The target was a UL30 family ribosomal protein from a Candidatus Aenigmatarchaeota archaeon.

Target sequence: MELAVLRVRGRVGVREDVERTMRMLGLHTKHALALVPKSSEIVGMIKKSEDYVTWGEAEEKTLEMLKEKGKGNVYRLAPPRGGFKTLKKRWPKGDLGYRGNDINDLIKRML

Starting nanobody, numbered sequentially along the chain: QVQLVESGGGLVQAGGSLRLSCAASRRIFFPNAMAWFRQAPGKEREFVAKIKWSDGSTTYGDSVKGRFTISRDNAEYLVYLQMDSLKPEDTAVYYCAAIWTFSGADDTLVHYYWGQGTQVTVSS

Predicted starting complex, target first:
Amino acid sequence: MELAVLRVRGRVGVREDVERTMRMLGLHTKHALALVPKSSEIVGMIKKSEDYVTWGEAEEKTLEMLKEKGKGNVYRLAPPRGGFKTLKKRWPKGDLGYRGNDINDLIKRML
Amino acid sequence: QVQLVESGGGLVQAGGSLRLSCAASRRIFFPNAMAWFRQAPGKEREFVAKIKWSDGSTTYGDSVKGRFTISRDNAEYLVYLQMDSLKPEDTAVYYCAAIWTFSGADDTLVHYYWGQGTQVTVSS
Repeated sequence: MELAVLRVRGRVGVREDVERTMRMLGLHTKHALALVPKSSEIVGMIKKSEDYVTWGEAEEKTLEMLKEKGKGNVYRLAPPRGGFKTLKKRWPKGDLGYRGNDINDLIKRML
Repeated sequence: QVQLVESGGGLVQAGGSLRLSCAASRRIFFPNAMAWFRQAPGKEREFVAKIKWSDGSTTYGDSVKGRFTISRDNAEYLVYLQMDSLKPEDTAVYYCAAIWTFSGADDTLVHYYWGQGTQVTVSS
């Protein structure tokens, strides 16, 4: 099962070790989306970056839509239609962190 | 979870050929590369062949270069290993692997998904 990890905040004020972790995930810029395997090691990297990303389980329809955009596992998405609620709070009160299957609706708003 | 399933193994005489296949359990799957490894009894797992997903470039272990060919079918997410001019020394369990590489400036993390393996036996 693939996890989708979306970087929602830019590089200003990010600790170097957190920025390095996001770069290892392929998340170089805000609105970059990475498709990654679910493993304890990779989930640890996501959680280290959780103040800058939102993530969840990618469903097959979402993966099909992303495949039409390219062949890699990292995608540069448009800003979400309707914007973000807040980038200062965790889901569901804000947009940060784990959102489970709701990541798929966010991705669709950014295609 | 994505699982890899190998098929096409079996018994073959020296000089013969086999074609192995590896299929992912999901129709859509995004590794950086796919590879074949093999392990003979009492030996370490040995690299056989790799194909990068992005550009299709291939790499082979020295013991199989010129005899084995890795290829893929983009439409079906299938990877093949064509094994020609087989020798008794090629007898092993052959494993398909999906490879994810996560690279920073100073760090590299490589994550493998392994298949169950398929037995290839080459008789003299």

All structures and effects here were computed predictions, and none was confirmed by experiment.

## Mutant 1

As a result of isoleucine 28 to threonine and tryptophan 53 to leucine, predicted affinity rose. In CDR1, the smaller, polar Thr28 kept isoleucine's packing against target helix residues Leu63 and Glu64. Binder position 53 had no stable contact either way, while Arg26 gained a salt bridge to target Glu2, possibly an indirect benefit. This became the template for further mutations.

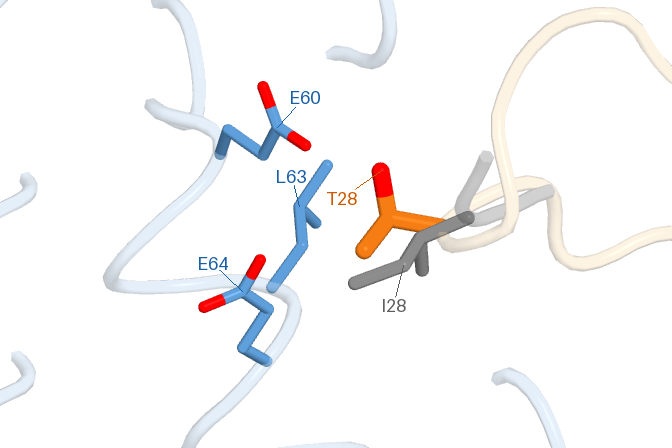
Isoleucine 28 (gray, old) to threonine (orange, new), with target Glu60, Leu63 and Glu64 in blue. Throughout, dashed lines are the polar contacts of just the one model drawn; the text follows the consensus of the predictions, so the two can differ.

## Mutant 2

Engineered into the template, phenylalanine 29 to tryptophan, serine 103 to threonine and leucine 109 to methionine loosened predicted binding. Trp29 and Met109 turned glancing contacts into packing against target Glu2 and Met45, respectively, while Thr103 stayed peripheral. CDR1 even gained polar bonds, so the contacts did not explain the loss.

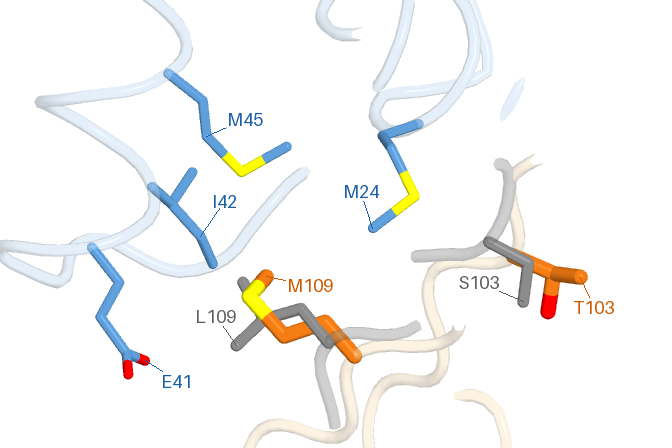
Leucine 109 to methionine and serine 103 to threonine, with target Met24 and Met45.

## Mutant 3

Once phenylalanine 29 and leucine 109 were both changed to isoleucine, the binder was predicted to grip far more loosely. Both original residues had only grazed the target, yet no reliable complex emerged. Beta-branching may have disturbed the loops.

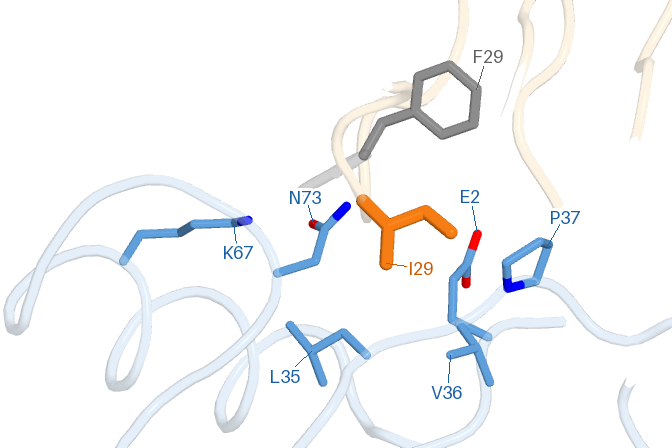
Phenylalanine 29 to isoleucine, with target Glu2, Leu35 and Lys67.

## Mutant 4

Swapped into the template, threonine 101 to glutamate and aspartate 107 to methionine boosted modelled binding. Position 101 stayed off the interface. Met107 lay against target Met24 as aspartate had, and a nonpolar side chain plausibly suited that neighbour better.

In CDR1, Arg26 moved its salt bridge from target Glu2 to Glu60, Arg27 paired with target Glu68, and Thr28 hydrogen-bonded to target Glu60. Framework Tyr77 lost a hydrogen bond to target Lys67. Both mutations were kept.

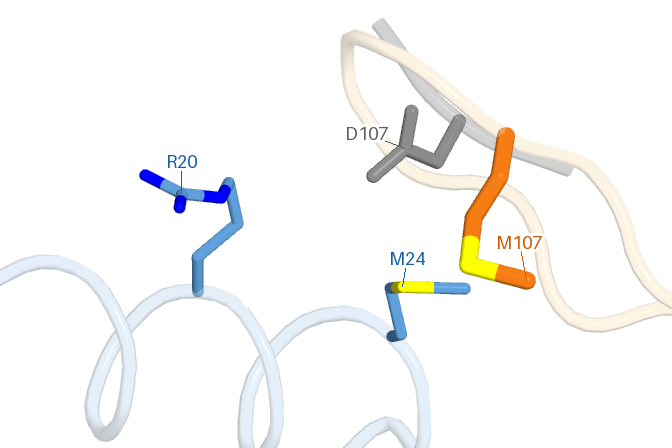
Aspartate 107 to methionine, with target Arg20 and Met24.

## Mutant 5

Tryptophan 100 to histidine with glycine 104 to tryptophan: a far worse predicted binder, with no dependable placement. In CDR3, Trp100 had rested on target Pro37, and Gly104 had brushed target Met24. Histidine offered the proline less surface, and bulk at 104 may have crowded the loop.

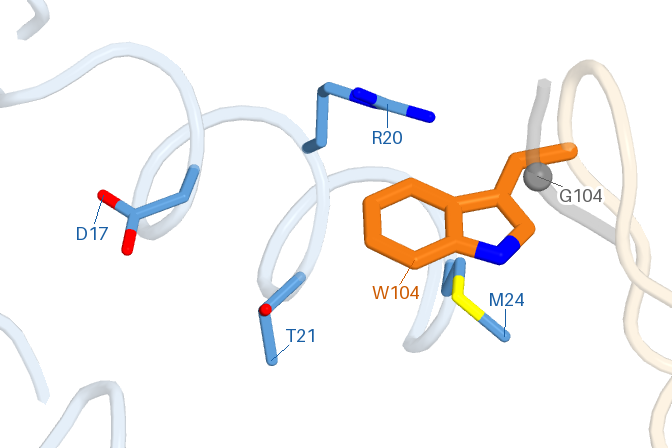
Glycine 104 to tryptophan, with target Arg20, Thr21 and Met24.

## Mutant 6

A quick pass on arginine 26 to lysine, alanine 105 to glycine and leucine 109 to methionine: they helped predicted binding. Lys26 preserved the salt bridge to target Glu60, and Gly105 came within grazing distance of target Arg20 and Arg23. Met109 kept leucine's contact with target Glu41 and also reached Met45.

Binder Phe102 and His111 gained packing on target Met45 and Ile42, respectively, suggesting that CDR3 had settled more snugly against this hydrophobic helix face. This became the template.

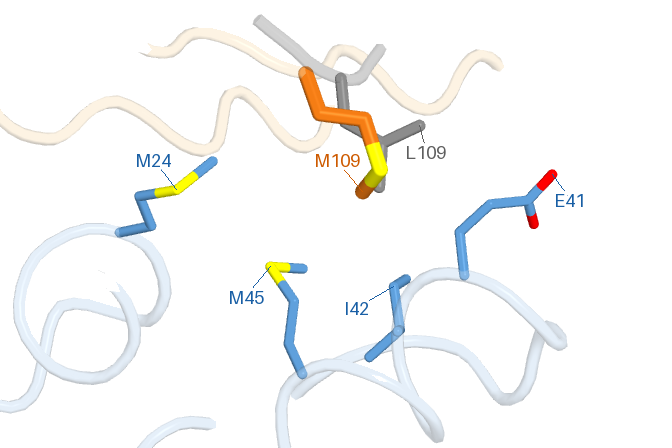
Leucine 109 to methionine, with target Glu41, Ile42 and Met45.

## Mutant 7

As a result of leucine 53 to tryptophan and tryptophan 100 to leucine, predicted affinity fell sharply, and the binding mode became uncertain. Leu53 had only skimmed target Lys71 and Gly72, and the starting design had tolerated tryptophan there. Removing the aromatic ring from target Pro37 was the likelier cause.

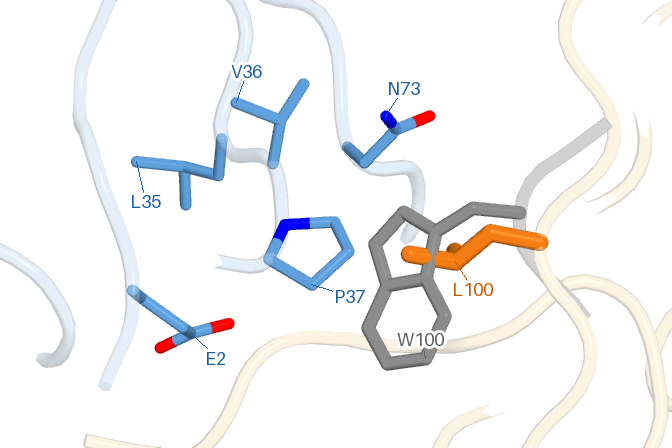
Tryptophan 100 to leucine, with target Leu35, Val36 and Pro37.

## Mutant 8

Engineered into the template, lysine 26 to arginine and methionine 109 to leucine weakened computed binding. Arg26 failed to hold the salt bridge to target Glu60, and Leu109 touched target Glu41 but not Met45. Binder Phe30 and His111 also lost target Leu66 and Ile42, respectively. This double reversion supported Lys26 and Met109 as a pair without separating their effects.

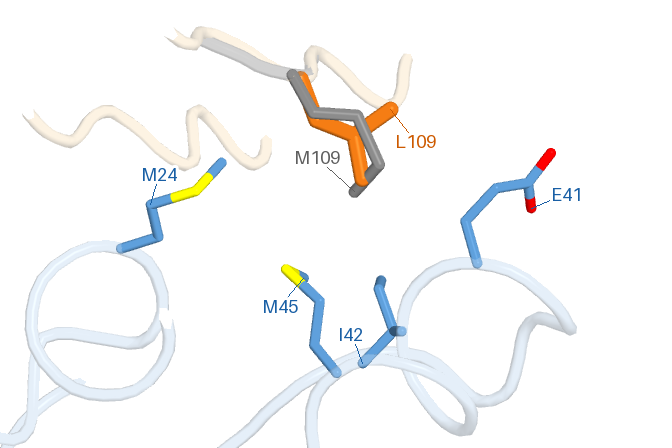
Methionine 109 to leucine, with target Glu41, Ile42 and Met45.

## Mutant 9

With leucine 53 to aspartate, tryptophan 100 to phenylalanine and serine 103 to valine in place, the expected grip was much looser. The binder could not be placed with confidence. Leu53 and Ser103 had been marginal contacts, so perhaps a smaller aromatic could not replace tryptophan on target Pro37.

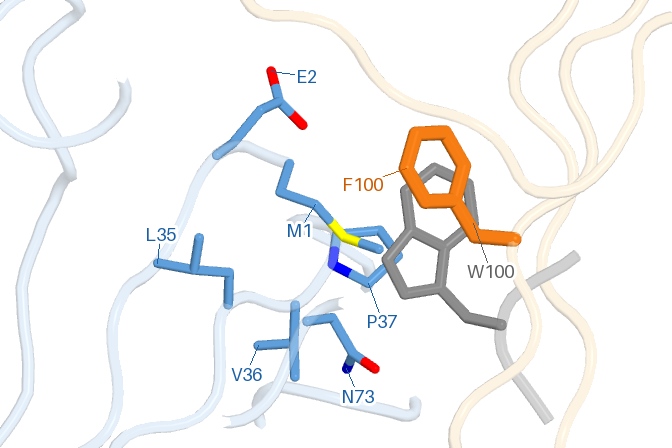
Tryptophan 100 to phenylalanine, with target Leu35, Val36 and Pro37.

## Mutant 10

Swapped into the template, lysine 26 to glutamine and phenylalanine 29 to glutamine severely impaired predicted binding, leaving no credible complex. Neutral glutamine could not reproduce the salt bridge to target Glu60. Phe29 had bonded to target Lys67 through its backbone, so its ring may have mattered for loop shape.

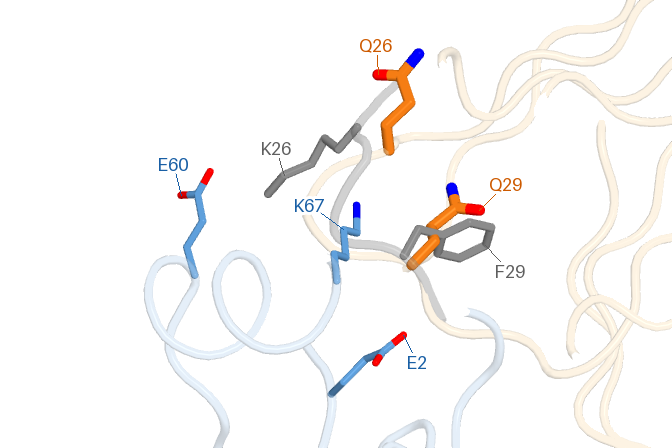
Lysine 26 and phenylalanine 29 to glutamine, with target Glu2, Glu60 and Lys67.

## Mutant 11

Phenylalanine 29 to isoleucine, phenylalanine 30 to alanine and phenylalanine 102 to aspartate: a much poorer predicted binder, without a trustworthy pose. Phe30 had nestled among target Leu35, Leu63, Leu66, Lys67, Asn73 and Tyr75. Binder Phe102 had covered target Met24, Leu25, Val36, Ile42 and Met45. Vacating one largely hydrophobic patch and putting a charge on the other probably both hurt, though neither was tested alone.

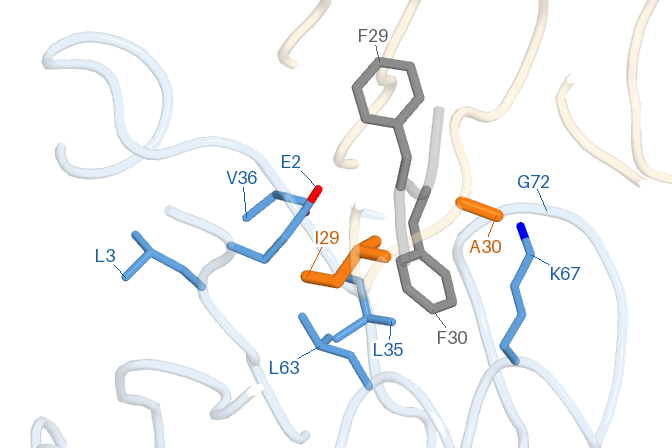
Phenylalanine 30 to alanine and phenylalanine 29 to isoleucine, laid onto the template's pose, with target Leu35, Leu63 and Lys67.

## Mutant 12

A quick look at threonine 28 to asparagine, asparagine 32 to threonine and tryptophan 100 to tyrosine: they badly hurt modelled binding, and no clear pose remained. Asn32 had merely brushed target Asn73. More plausible causes were disturbing Thr28's fit against target Glu60, Leu63 and Glu64, or shrinking the ring over target Pro37.

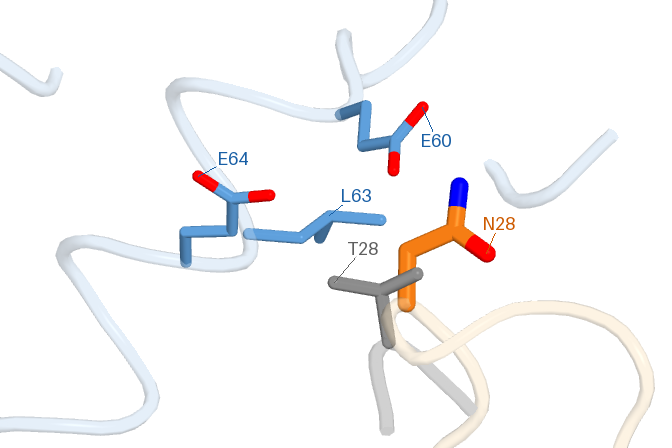
Threonine 28 to asparagine, with target Glu60, Leu63 and Glu64.

## Mutant 13

As a result of phenylalanine 29 to serine and phenylalanine 30 to isoleucine, predicted affinity dropped. The binder shifted: Ser29 lay against target Leu35 and Val36, its backbone bonding to Glu2 instead of Lys67. Ile30 left phenylalanine's pocket for target loop residues Gly72 and Asn73, and binder Arg27 and Thr28 lost their hydrogen bonds to the helix. The new contacts apparently did not compensate.

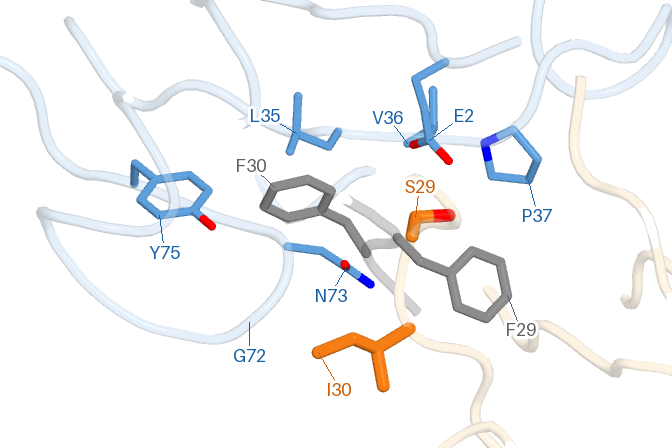
Phenylalanine 30 to isoleucine and phenylalanine 29 to serine, with target Glu2, Leu35, Gly72 and Asn73.

## Mutant 14

Built into the template, phenylalanine 29 to valine and phenylalanine 30 to tryptophan greatly loosened predicted binding. No convincing complex formed. Tryptophan may have been too large for the pocket around target Leu35 and Leu63, although losing binder Phe29 could also have been responsible.

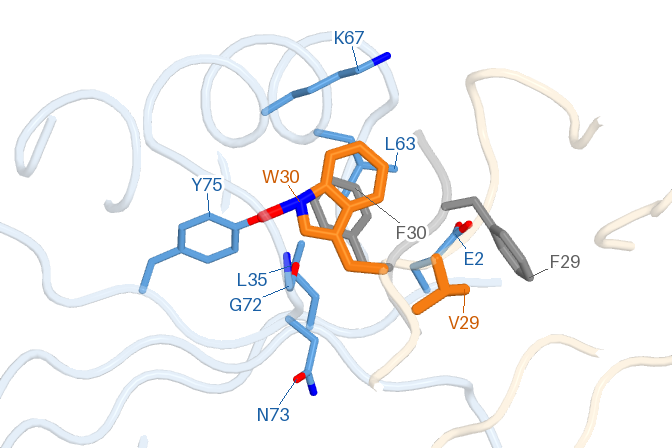
Phenylalanine 30 to tryptophan and phenylalanine 29 to valine, with target Leu35, Leu63 and Tyr75.

## Mutant 15

Once phenylalanine 29 to isoleucine, proline 31 to phenylalanine and histidine 111 to tyrosine were made, the computed grip was far weaker. Tyr111 kept histidine's packing on target Pro37 and Ile42 and added a hydrogen bond to Ser39. Binder position 31 remained peripheral.

However, the backbone at binder position 29 switched from target Lys67 to Gly72, and Arg27 and Thr28 lost their bonds to target Lys67 and Glu60. Disruption of CDR1 seemingly outweighed any gain in CDR3.

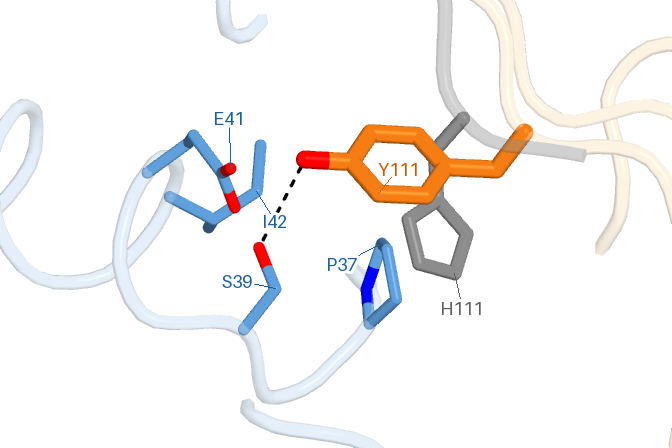
Histidine 111 to tyrosine, with target Pro37, Ser39 and Ile42.

## Mutant 16

Swapped into the template, arginine 27 to tryptophan and phenylalanine 30 to methionine strongly impaired modelled binding and left the pose unresolved. Tryptophan removed the charge that had paired with target Glu68, and flexible methionine probably filled the Phe30 pocket less well than a flat ring.

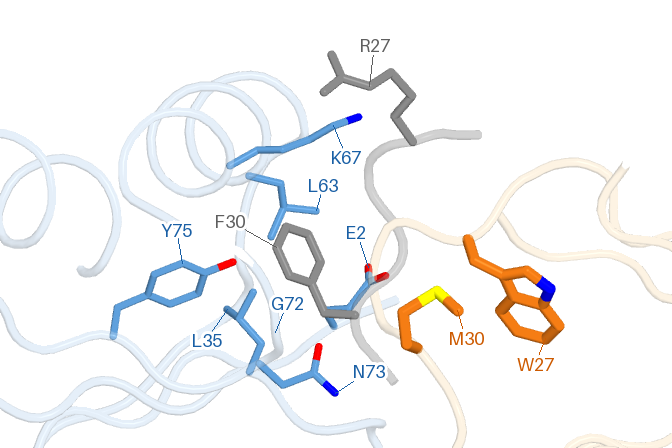
Phenylalanine 30 to methionine and arginine 27 to tryptophan, with target Leu35, Leu63 and Lys67.

## Mutant 17

Arginine 27 to lysine, threonine 28 to leucine and phenylalanine 29 to tyrosine: a far weaker predicted binder, with no reliable placement. Lysine retained the charge used against target Glu68, but leucine lacked a hydroxyl to offer target Glu60. That might have contributed, as might altering binder Phe29.

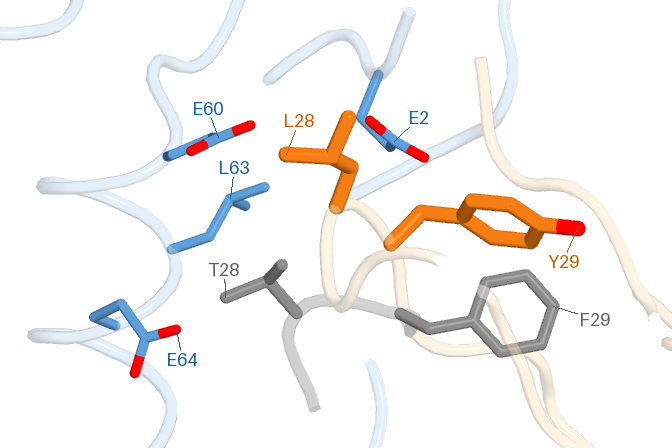
Phenylalanine 29 to tyrosine and threonine 28 to leucine, with target Glu2, Glu60 and Glu64.

## Mutant 18

A quick pass on lysine 52 to arginine, serine 103 to asparagine and valine 110 to threonine: they improved predicted binding. Positions 52 and 110 had no lasting contact before or after, and Asn103 grazed target Arg23 and Met24 as serine had.

The benefit looked indirect. Binder Gly104 gained a backbone hydrogen bond to target Arg23, Asp106 a salt bridge to target Arg20, and Tyr77 packing against target Lys67. All three mutations were kept.

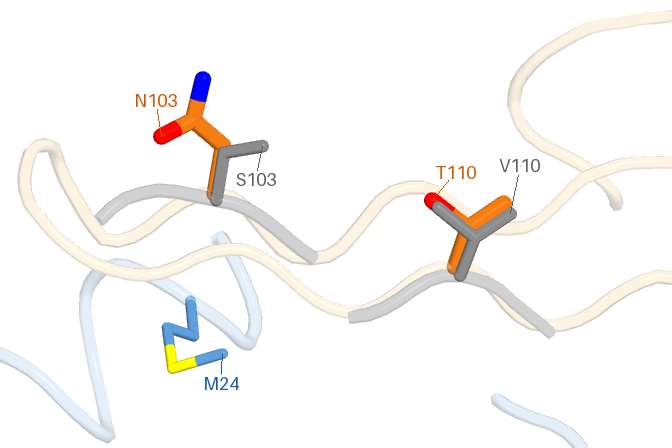
Serine 103 to asparagine and valine 110 to threonine, with target Met24.

## What the predictions favored

Mutant 18, which also carried the mutations of mutants 1, 4 and 6, was the best overall. It had a confidently modelled interface and was predicted to bind far better than the start.

Final sequence: QVQLVESGGGLVQAGGSLRLSCAASKRTFFPNAMAWFRQAPGKEREFVAKIRLSDGSTTYGDSVKGRFTISRDNAEYLVYLQMDSLKPEDTAVYYCAAIWEFNGGDMTMTHYYWGQGTQVTVSS

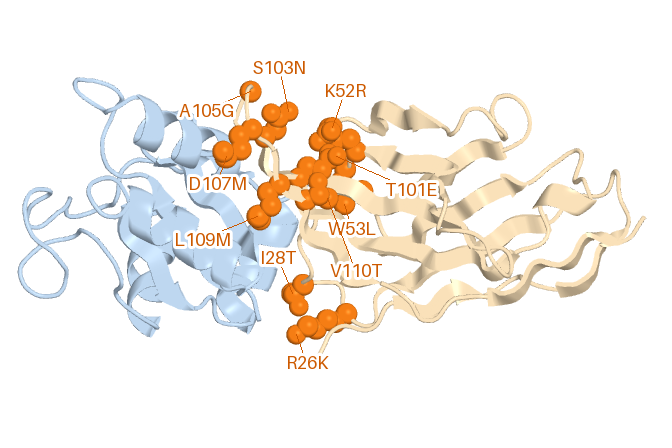
The final complex, with the target pale blue, the binder pale orange and side chains that differ from the start as orange spheres.

The predictions favored three aromatic anchors on the binder: Phe30 in the pocket around target Leu35 and Leu63, Trp100 on target Pro37, and Phe102 on the patch spanning target Met24, Ile42 and Met45. Binder Met107 and His111 extended that packing. Met109 was less certain, appearing in both a gain and a loss and lacking a firm final contact.

Around the anchors, they favored complementary polar groups: positive Lys26 and Arg27 against target Glu60 and Glu68, small, hydrogen-bonding Thr28 beside target Glu60, and acidic Asp106 against target Arg20.

The changes to avoid were replacing the anchors, pulling CDR1 off the target's acidic helix, and replacing binder Phe29 despite its modest contacts. Every mutant that altered Phe29, Phe30, Trp100 or Phe102 was predicted to bind worse, although none of those mutations was tested alone.